# Redesigning a nanobody against a DUF501 protein

Our target is a DUF501 domain-containing protein from Bacteriovoracales.

Target sequence: MLNFLHNRSISILNTQVTDKDIEQIEAFLKREARGILEVSARTADARPASIKVTPVVDKVPFPTIYWLVDPVVYKAISQIEGQGFTKELQAMIDADEELKEKVKAIHESYRDERVKLFKEMNLELPDNMMPMITDTGIGGLRDFYHLRCLHMFYAYHLVRPHVIGEMVDRKLKQS

Starting nanobody, numbered sequentially like the target: QVQLVESGGGLVQPGRSLRLSCAASGYPLDRFSTAWYRQAPGKQRELVASIFPLGHTDYADSVKGRFTISRDNGKNTVYLQMNSLKPEDTAVYYCNVGDDFYWGQGTQVTVSS

The predicted pose of the binder on its target:
């Protein structure tokens, strides 16, 4: 079982996932948390904010390996998405070749980290499912110039800062 | 193997409602984004609504306020409640998981007098 108790692939510098962490994460998710490998980022008062999750649970691929689990930030990002901020960012990307390449690099970094994690955990999938691990970026997207879900980008940003996350940060400060 | 089965399409008059269902097997829908797309004759397939693993949703402007996407994790099913239907909503509606990875066969919605 790939849960917080099966964390041999987690870095030695990584803090263990506590029972309190699991309780807080499950309260937010409103279901059993499965496949949590670590709490990768925390709020100032030490609550889980971004969690790292195995890319495979019960032989099914789960390509979203970082999840945003801070309810306050999650709600705030949902509000700016509802106001059209994702479309605004996409228009900026579509108009700016330098920004396009930075967004592509974010997706590639995420994909490469997921592939590395898949190999380090000695996981296996049927060949027809492997492209979900090897070919997609954030949000399961194959189009690396596209944004789909700012929550997923922001979960990654809390671990590995990037330009889209910085734009979200600035937008949230203006709110 | 992931299978997606859409149902609930049909012929309805303008102003009426339909509820589409997308039932999945072999894959828990709450672990991936799930979306409804539609394709009218002679047009490109367009995104209608998305629901993400943690439950937030997003909608095309043309359907905002009229359509609602939801998920029942116990039934592993995603729904599209379509209210105040218009002739321009006529299309084949497709369930999609993982942004082009898994597609259903589609269900026809026709809105006509």
């Amino acid at each position: 079982m790939l849960n917080f108790l099966h964390n041999r692939s987690i870095s030695i510098l990584n803090t263990q996932v506590t029972d309190k962490d699991i309780e807080q994460i499950e309260a937010f998710l409103k279901r059993e948390a499965r496949g949590i490998l670590e709490v990768s980022a925390r709020t100032a008062d030490a609550r889980p904010a971004s969690i790292k999750v195995t890319p495979v649970v019960d032989k099914v691929p789960f390509p979203t390996i970082y999840w945003l689990v801070d309810p306050v930030v999650y709600k705030a990002i949902s509000q700016i998405e509802g106001q059209g901020f994702t479309k605004e960012l996409q228009a900026m990307i579509d108009a700016d070749e330098e920004l396009k390449e930075k967004v592509k690099a974010i997706h590639e970094s995420y994909r490469d980290e997921r592939v590395k994690l898949f190999k380090e955990m000695n996981l296996e999938l049927p060949d027809n499912m492997m492209p979900m691990i090897t070919d997609t970026g954030i949000g399961g997207l194959r189009d690396f110039y596209h944004l789909r879900c700012l929550h997923m980008f922001y979960a990654y940003h809390l671990v590995r800062p990037h330009v889209i996350g910085e734009m979200v940060d600035r937008k949230l400060k203006q709110s | 193997q992931v299978q997606l089965v859409e149902s609930g399409g049909g012929l309805v008059q303008p102003g009426r409602s339909l509820r589409l269902s997308c039932a999945a097997s072999g894959y828990p829908l709450d672990r991936f984004s799930t979306a409804w797309y539609r394709q009218a004759p002679g047009k490109q397939r367009e995104l209608v609504a998305s629901i993400f693993p943690l439950g937030h949703t997003d909608y095309a402007d043309s359907v905002k306020g009229r359509f609602t996407i939801s998920r029942d994790n116990g039934k592993n099913t995603v729904y599209l409640q379509m209210n105040s239907l218009k002739p321009e909503d006529t299309a084949v509606y497709y369930c999609n998981v993982g942004d082009d990875f898994y597609w259903g066969q589609g269900t026809q919605v026709t809105v006509s007098s």

Every structure and binding outcome here is a computed prediction, with no experiment behind it.

## Trial 1: F32M+S33D+F52Y

We begin in CDR1, where F32 rests against the target's P63 and M132 and S33 grazes its G139. In CDR2, F52 lies on target R148, C149 and M152.

The variant's predicted affinity is higher than the starting nanobody's, so it becomes the working design. M32 adds target G140, Y52 lets go of target M152, and D33 forms a salt bridge with target R148. That charge pairing may help, though we can't separate the swaps.

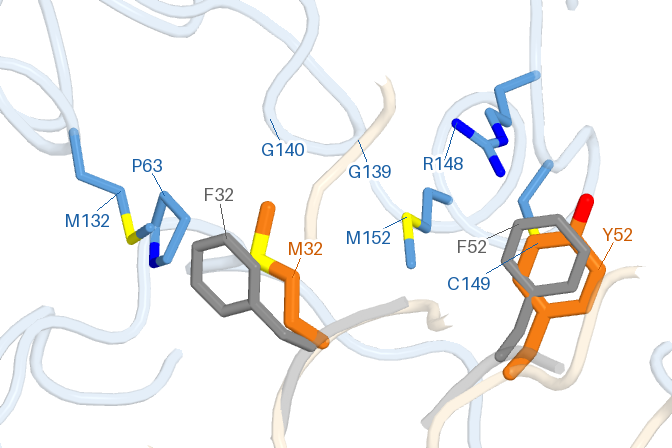
F32M and F52Y near target P63, M132, R148 and C149, with old side chains gray, new ones orange and target residues blue. The close-ups each come from a single predicted structure, whose polar contacts are dashed; a bond that most other predictions lack is treated as absent in the text.

## Trial 2: H56N

H56, in CDR2, touches the target's Y74, S78 and H151 and hydrogen-bonds to its E81.

With H56N, the nanobody is predicted to bind more avidly, and we carry the swap forward. N56 hydrogen-bonds to target H151 and, through its backbone, to target Y74. A compact amide probably suits these polar partners better than the ring does.

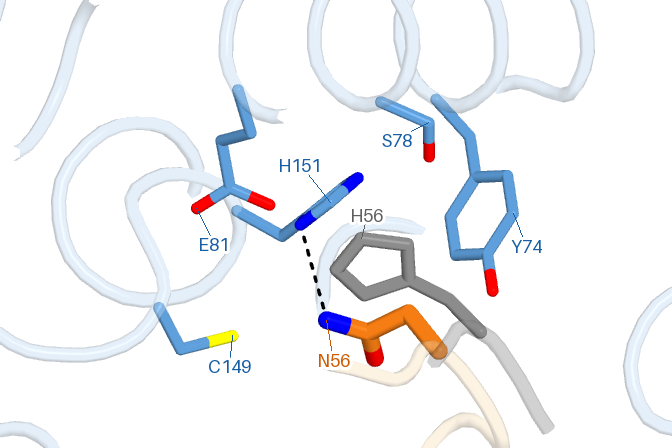
H56N beside target Y74, S78, E81 and H151.

## Trial 3: F101L

In CDR3, F101 nestles among the target's P131, M132, T136 and R142.

In the presence of F101L, modelled binding is greatly diminished, so we keep phenylalanine. Leucine retains target P131 and M132 but loses T136 and R142. In this pose, it seems too small to cover the patch.

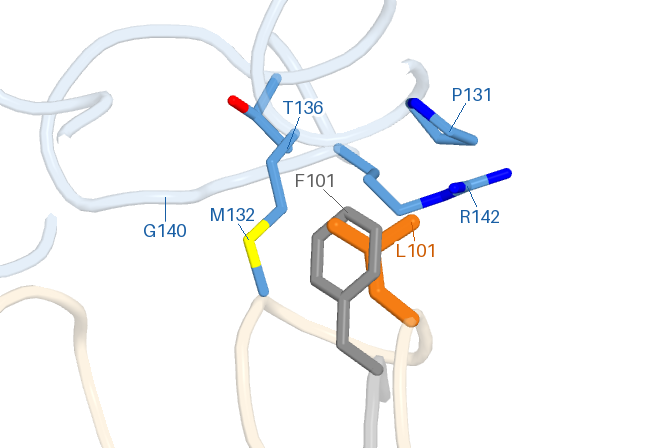
F101L with target P131, M132, T136 and R142.

## Trial 4: Y27V

Y27, in CDR1, leans on the target's P61 and M132 and hydrogen-bonds to the P61 backbone.

Judged against the working design, Y27V weakens predicted binding, and tyrosine stays. Valine touches only target V60, and the binder's D33 loses its salt bridge. A short side chain without a hydroxyl presumably can't replace tyrosine's reach or hydrogen bond.

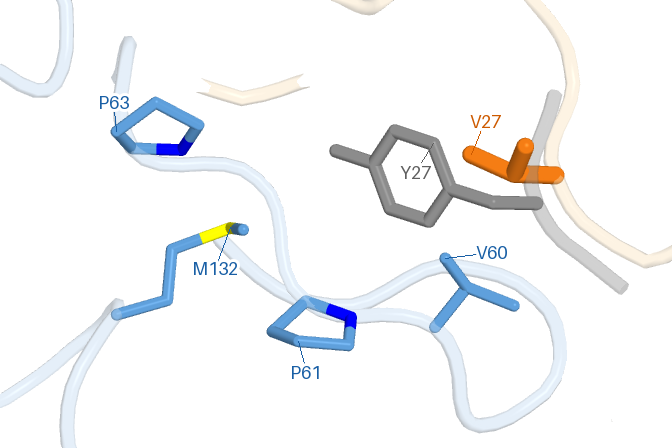
Y27V near target V60, P61 and M132.

## Trial 5: L29F+R31G+Y52F+N56G

In CDR1, the binder's L29 has no lasting contact, while its R31 touches target V57 and F62, bonds to the V57 backbone and sits near the like-charged R34. Y52 covers target R148, C149 and M152, and N56 bonds to target Y74 and H151.

So, variant versus working design: the variant is predicted to bind far more weakly, and we drop it. F29 still finds no partner and F52 keeps the same neighbors, but both glycines merely brush the target. Their lost packing and hydrogen bonds are the likeliest cost.

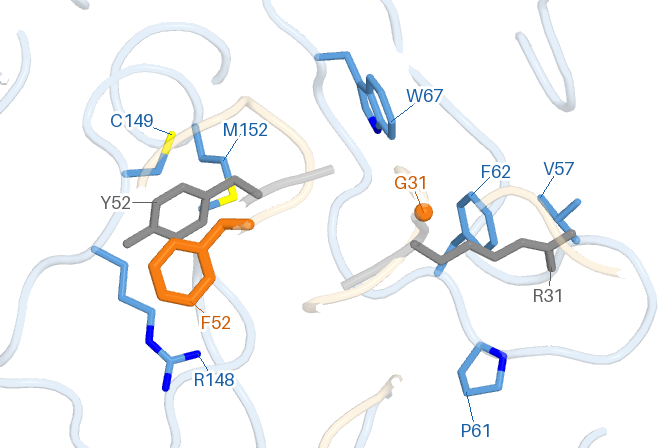
R31G and Y52F with target V57, F62, R148, C149 and M152.

## Trial 6: R31H+P53A+D99W+F101L

Again the binder's R31 lies on target V57 and F62, close to R34. P53, in CDR2, meets target W67 and M152, and its backbone bonds to target R31. In CDR3, D99 touches target L141 and bonds to the R142 backbone, while F101 fills the patch around target T136.

The sequence containing these swaps is computed to bind much more tightly, and becomes the working design. The pose shifts. H31 fits against target R34, V57, F62 and W67, and A53 against F62 and W67. W99 lies along target R148 and bonds to the G139 backbone, while L101 moves to target P61 and M129.

Removing a charge repulsion and laying an aromatic ring against arginine could both help, but neither is isolated. And notice that F101L, costly alone, belongs to this combination, where it faces different neighbors.

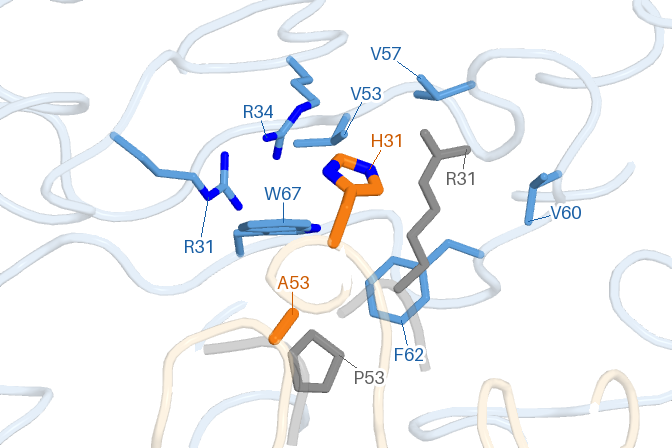
R31H and P53A among target R31, R34, V57, F62 and W67.

## Trial 7: Y27I+L54K+Y102G

Y27 now touches the target's V57 and V60 and bonds to the V57 backbone. L54, in CDR2, sits among target W67, L68 and Y74, and Y102, in CDR3, rests on target M129.

The variant's predicted affinity is far lower, and we set it aside. No reliable binding pose emerges, so we have no new contacts to read. Putting a charge into a hydrophobic site while removing two rings is a plausible cause.

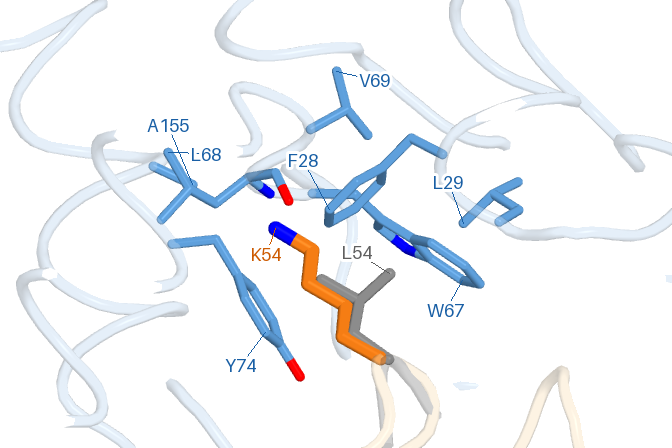
L54K, laid onto the earlier design's pose, near target W67, L68 and Y74.

## Trial 8: D30G+D33T+Y52F+L54E

In CDR1, D30 forms salt bridges with the target's R31 and R34, and D33 now touches its F62. Y52 lies across target R148, C149 and M152, with L54 beside target W67 and Y74.

With these swaps, the nanobody is expected to bind much less avidly, so none is kept. The complex can't be placed with confidence. We might suspect the charge at position 54 again, or losing the aspartate at 30.

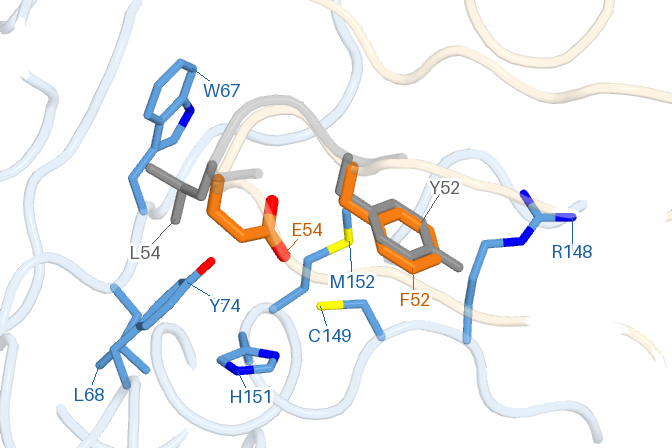
L54E and Y52F, laid onto the earlier design's pose, with target W67, Y74, R148 and M152.

## Trial 9: Y27W+Y52N+N56M

Here Y27 holds the target's V57 and V60, Y52 covers its R148, C149 and M152, and N56 hydrogen-bonds to its Y74 and H151.

With this trio present, modelled binding falls sharply, and the working design stands. The pose is uncertain. Chemically, N52 gives up a broad ring and M56 can't reproduce the amide's hydrogen bonding, so either could contribute.

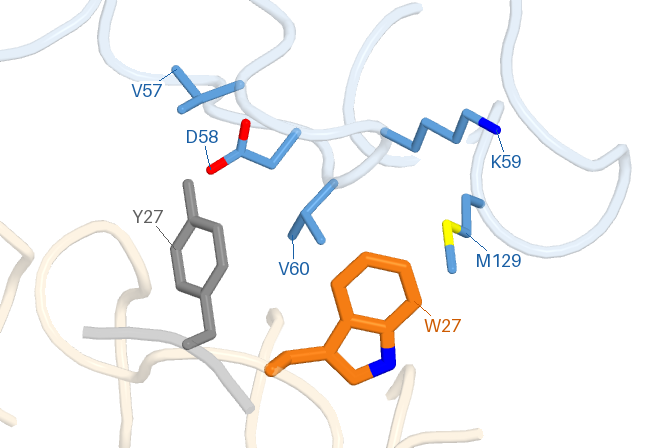
Y27W near target V57, D58 and V60.

## Trial 10: D30S+A53S+W99F+Y102Q

D30 pairs with the target's R31 and R34, and A53 touches its F62 and W67. W99 engages target G139 and R148, and Y102 meets target M129.

Against the working design, this set confers far poorer predicted binding, and we discard it. Again there is no trustworthy pose. Serine lacks aspartate's charge and phenylalanine lacks tryptophan's hydrogen-bond donor, so several losses may be adding up.

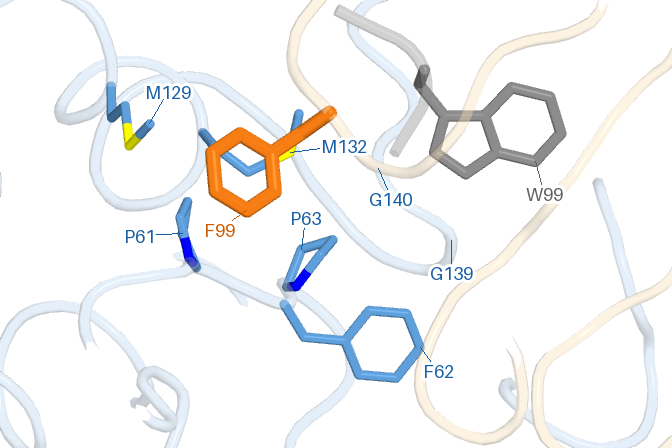
W99F, laid onto the earlier design's pose, near target P63, M132, G139 and G140.

## Trial 11: M32F+L54V+W99Y

M32 now touches the target's V60. L54 contacts target W67, L68 and Y74, and W99 lies on target R148, bonded to the G139 backbone.

Variant versus working design, then: the variant is predicted to be much weaker, and we pass on it. Yet F32 keeps target V60, V54 trades target L68 for F28 and L29, and Y99 keeps the backbone bond while reaching further neighbors. The binder's Y27 and D33 lose some packing, but the contacts don't explain so large a drop.

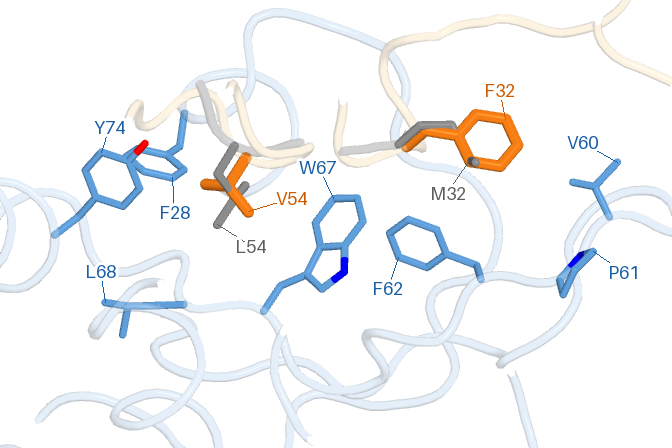
L54V and M32F with target F28, V60, W67, L68 and Y74.

## Trial 12: D30Y+A53N+Y102F

We return to D30, paired with target R31 and R34, to A53, against target F62 and W67, and to Y102, on target M129.

This sequence is computed to bind about as tightly as the working design, which we retain. Y30 touches target R31 without the salt bridges, N53 keeps only target F62, and F102 adds target V60. New packing may offset the losses.

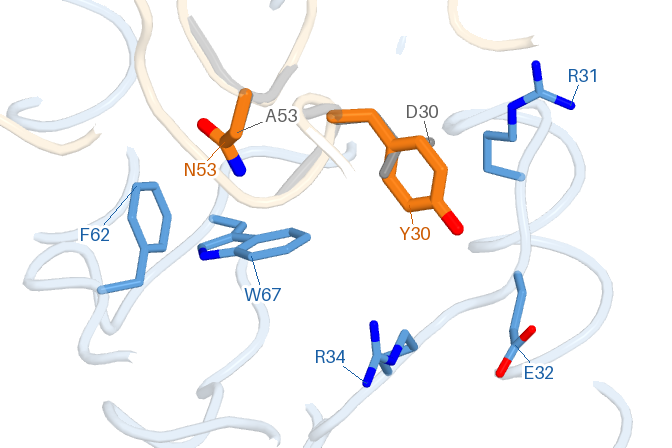
D30Y and A53N beside target R31, R34, F62 and W67.

## Trial 13: Y27R+Y52H+L54Y

Y27 sits on the target's V57 and V60, Y52 on its R148, C149 and M152, and L54 among its W67, L68 and Y74.

Predicted affinity is far below the working design's, so these swaps go no further. With no dependable pose, we can only speculate: arginine may suit the valines poorly, and tyrosine may crowd the leucine's site.

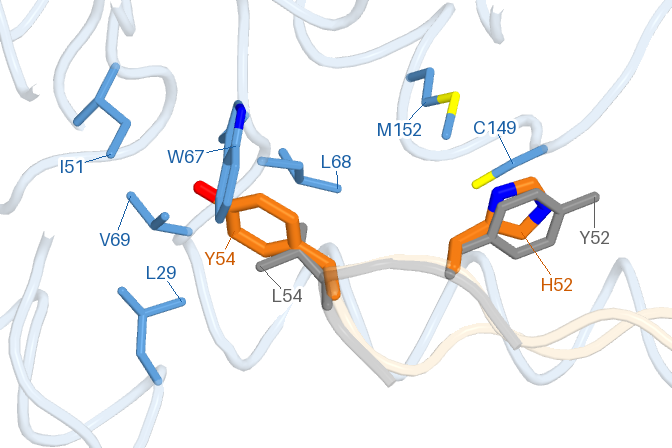
L54Y and Y52H, laid onto the earlier design's pose, near target W67, L68, C149 and M152.

## Trial 14: D100N

D100, in CDR3, makes a salt bridge with the target's R142.

With D100N, the nanobody is expected to bind much as before, and we keep aspartate. Asparagine finds no stable partner, which suggests that this salt bridge contributes little.

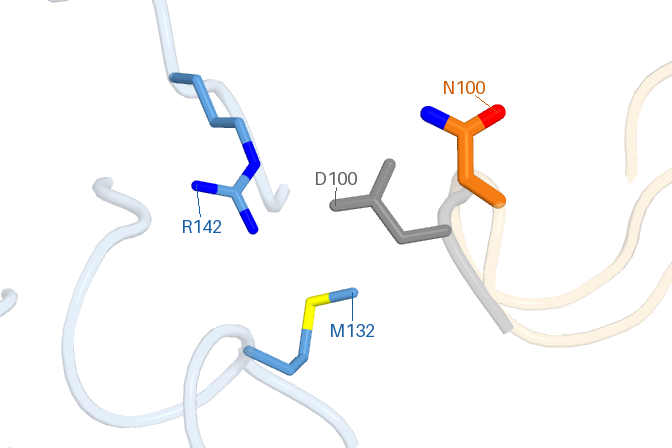
D100N with target M132 and R142.

## Trial 15: Y27L+L54I+D100L+Y102F

Y27 bonds to the target's V57 backbone, and L54 touches its W67, L68 and Y74. D100 pairs with target R142, and Y102 rests on target M129.

In the presence of these swaps, modelled binding is strongly diminished, and we leave them behind. L27 only skims target V60, I54 loses target L68, L100 hardly meets target R142, and F102 keeps target M129. Since D100N was tolerated and Y102F appeared in a neutral combination, suspicion falls more on positions 27 and 54.

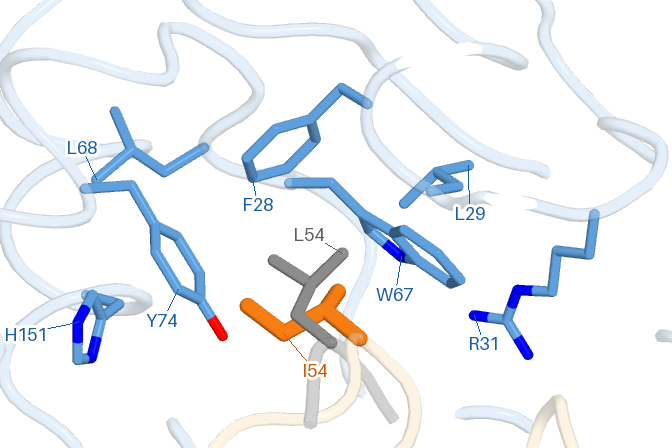
L54I among target W67, L68 and Y74.

## Trial 16: L101W

L101 lies against the target's P61 and M129.

Judged against the working design, L101W greatly weakens predicted binding, so leucine stays. Tryptophan occupies the patch F101 once used, target P131, M132, T136 and R142, and bonds to the G140 backbone. Meanwhile the binder's Y27 leaves target V57, and its P28 leaves target R34. The large ring seems to pull the nanobody back toward its earlier arrangement.

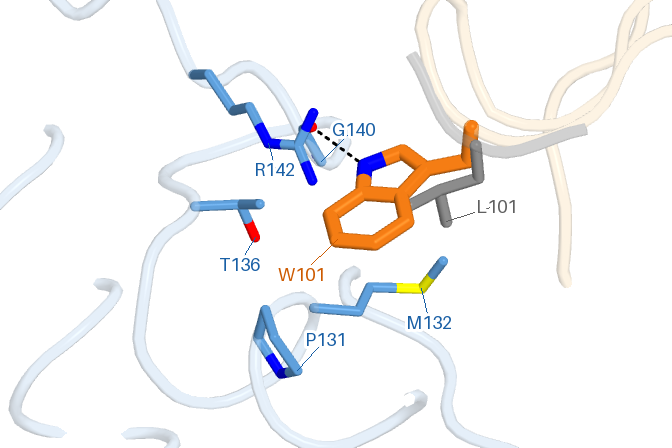
L101W with target P131, M132, T136 and R142, the old binder laid onto the new pose.

## Trial 17: D30F+H31L+M32F

These are neighbors in CDR1. D30 pairs with target R31 and R34, H31 touches target R34, V57, F62 and W67, and M32 meets target V60.

Side by side with the working design, the variant is predicted to bind far more weakly, and isn't kept. F32 adds target F62, but F30 lacks the salt bridges and L31 retains only target F62. The loop probably loses more than the added ring supplies.

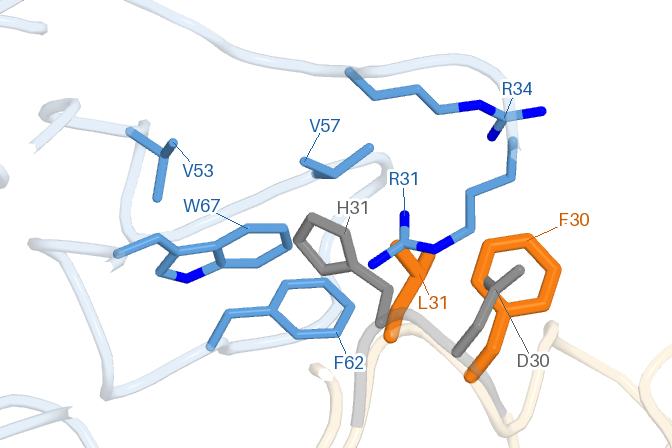
H31L and D30F with target R31, R34, V57, F62 and W67.

## Trial 18: D30F

Now we change only D30, the partner of target R31 and R34.

The sequence containing D30F is computed to bind more loosely, so aspartate remains. F30 keeps the backbone bond to target R31 and touches target R31 and E32, but forms no salt bridges. Those likely help, though trial 12 shows they can be lost in a neutral combination. This milder drop also suggests that D30F explains only part of trial 17.

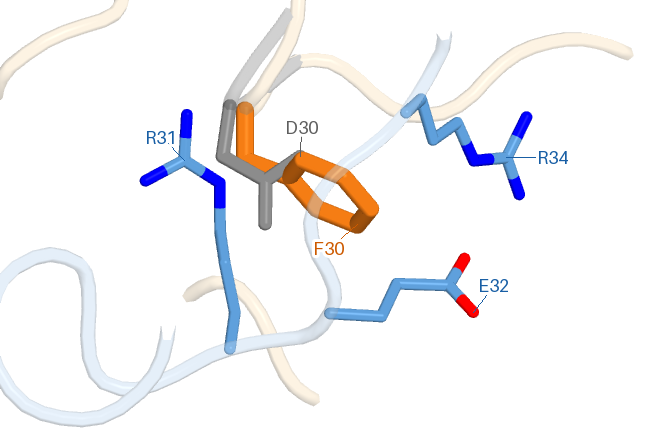
D30F beside target R31, E32 and R34.

## The resulting nanobody

The best design comes from trial 6 and carries R31H+F32M+S33D+F52Y+P53A+H56N+D99W+F101L. It is predicted to bind far better than the start, with a confidently modelled interface.

Final sequence: QVQLVESGGGLVQPGRSLRLSCAASGYPLDHMDTAWYRQAPGKQRELVASIYALGNTDYADSVKGRFTISRDNGKNTVYLQMNSLKPEDTAVYYCNVGWDLYWGQGTQVTVSS

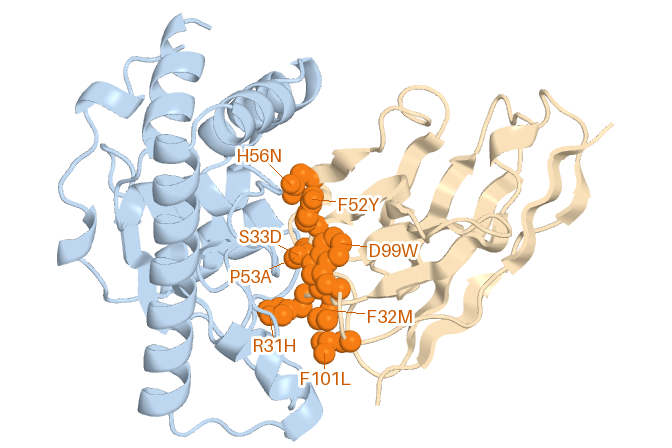
The whole final complex, with the target pale blue, the binder pale orange and side chains that differ from the start as orange spheres.

## What this target wants

In CDR1, the predictions favor tyrosine at 27, offering packing and a hydrogen bond near target V57 and V60. They favor aspartate at 30, facing target R31 and R34, with histidine at 31 spanning target R34, V57, F62 and W67.

In CDR2, they favor an aromatic ring at 52 over target R148, C149 and M152, leucine at 54 among target W67, L68 and Y74, and asparagine at 56 for hydrogen bonding to target H151. In CDR3, the best design sets tryptophan at 99 against target R148 and leucine at 101 against target P61 and M129. The charge at 100 looks dispensable.

The predictions argue against replacing the binder's Y27 or L54, especially with charged residues, and against glycines at 31 and 56, although most of that evidence comes from combined swaps. They also disfavor tryptophan at 101 in the final pose: the right size there appears to depend on how the whole nanobody sits.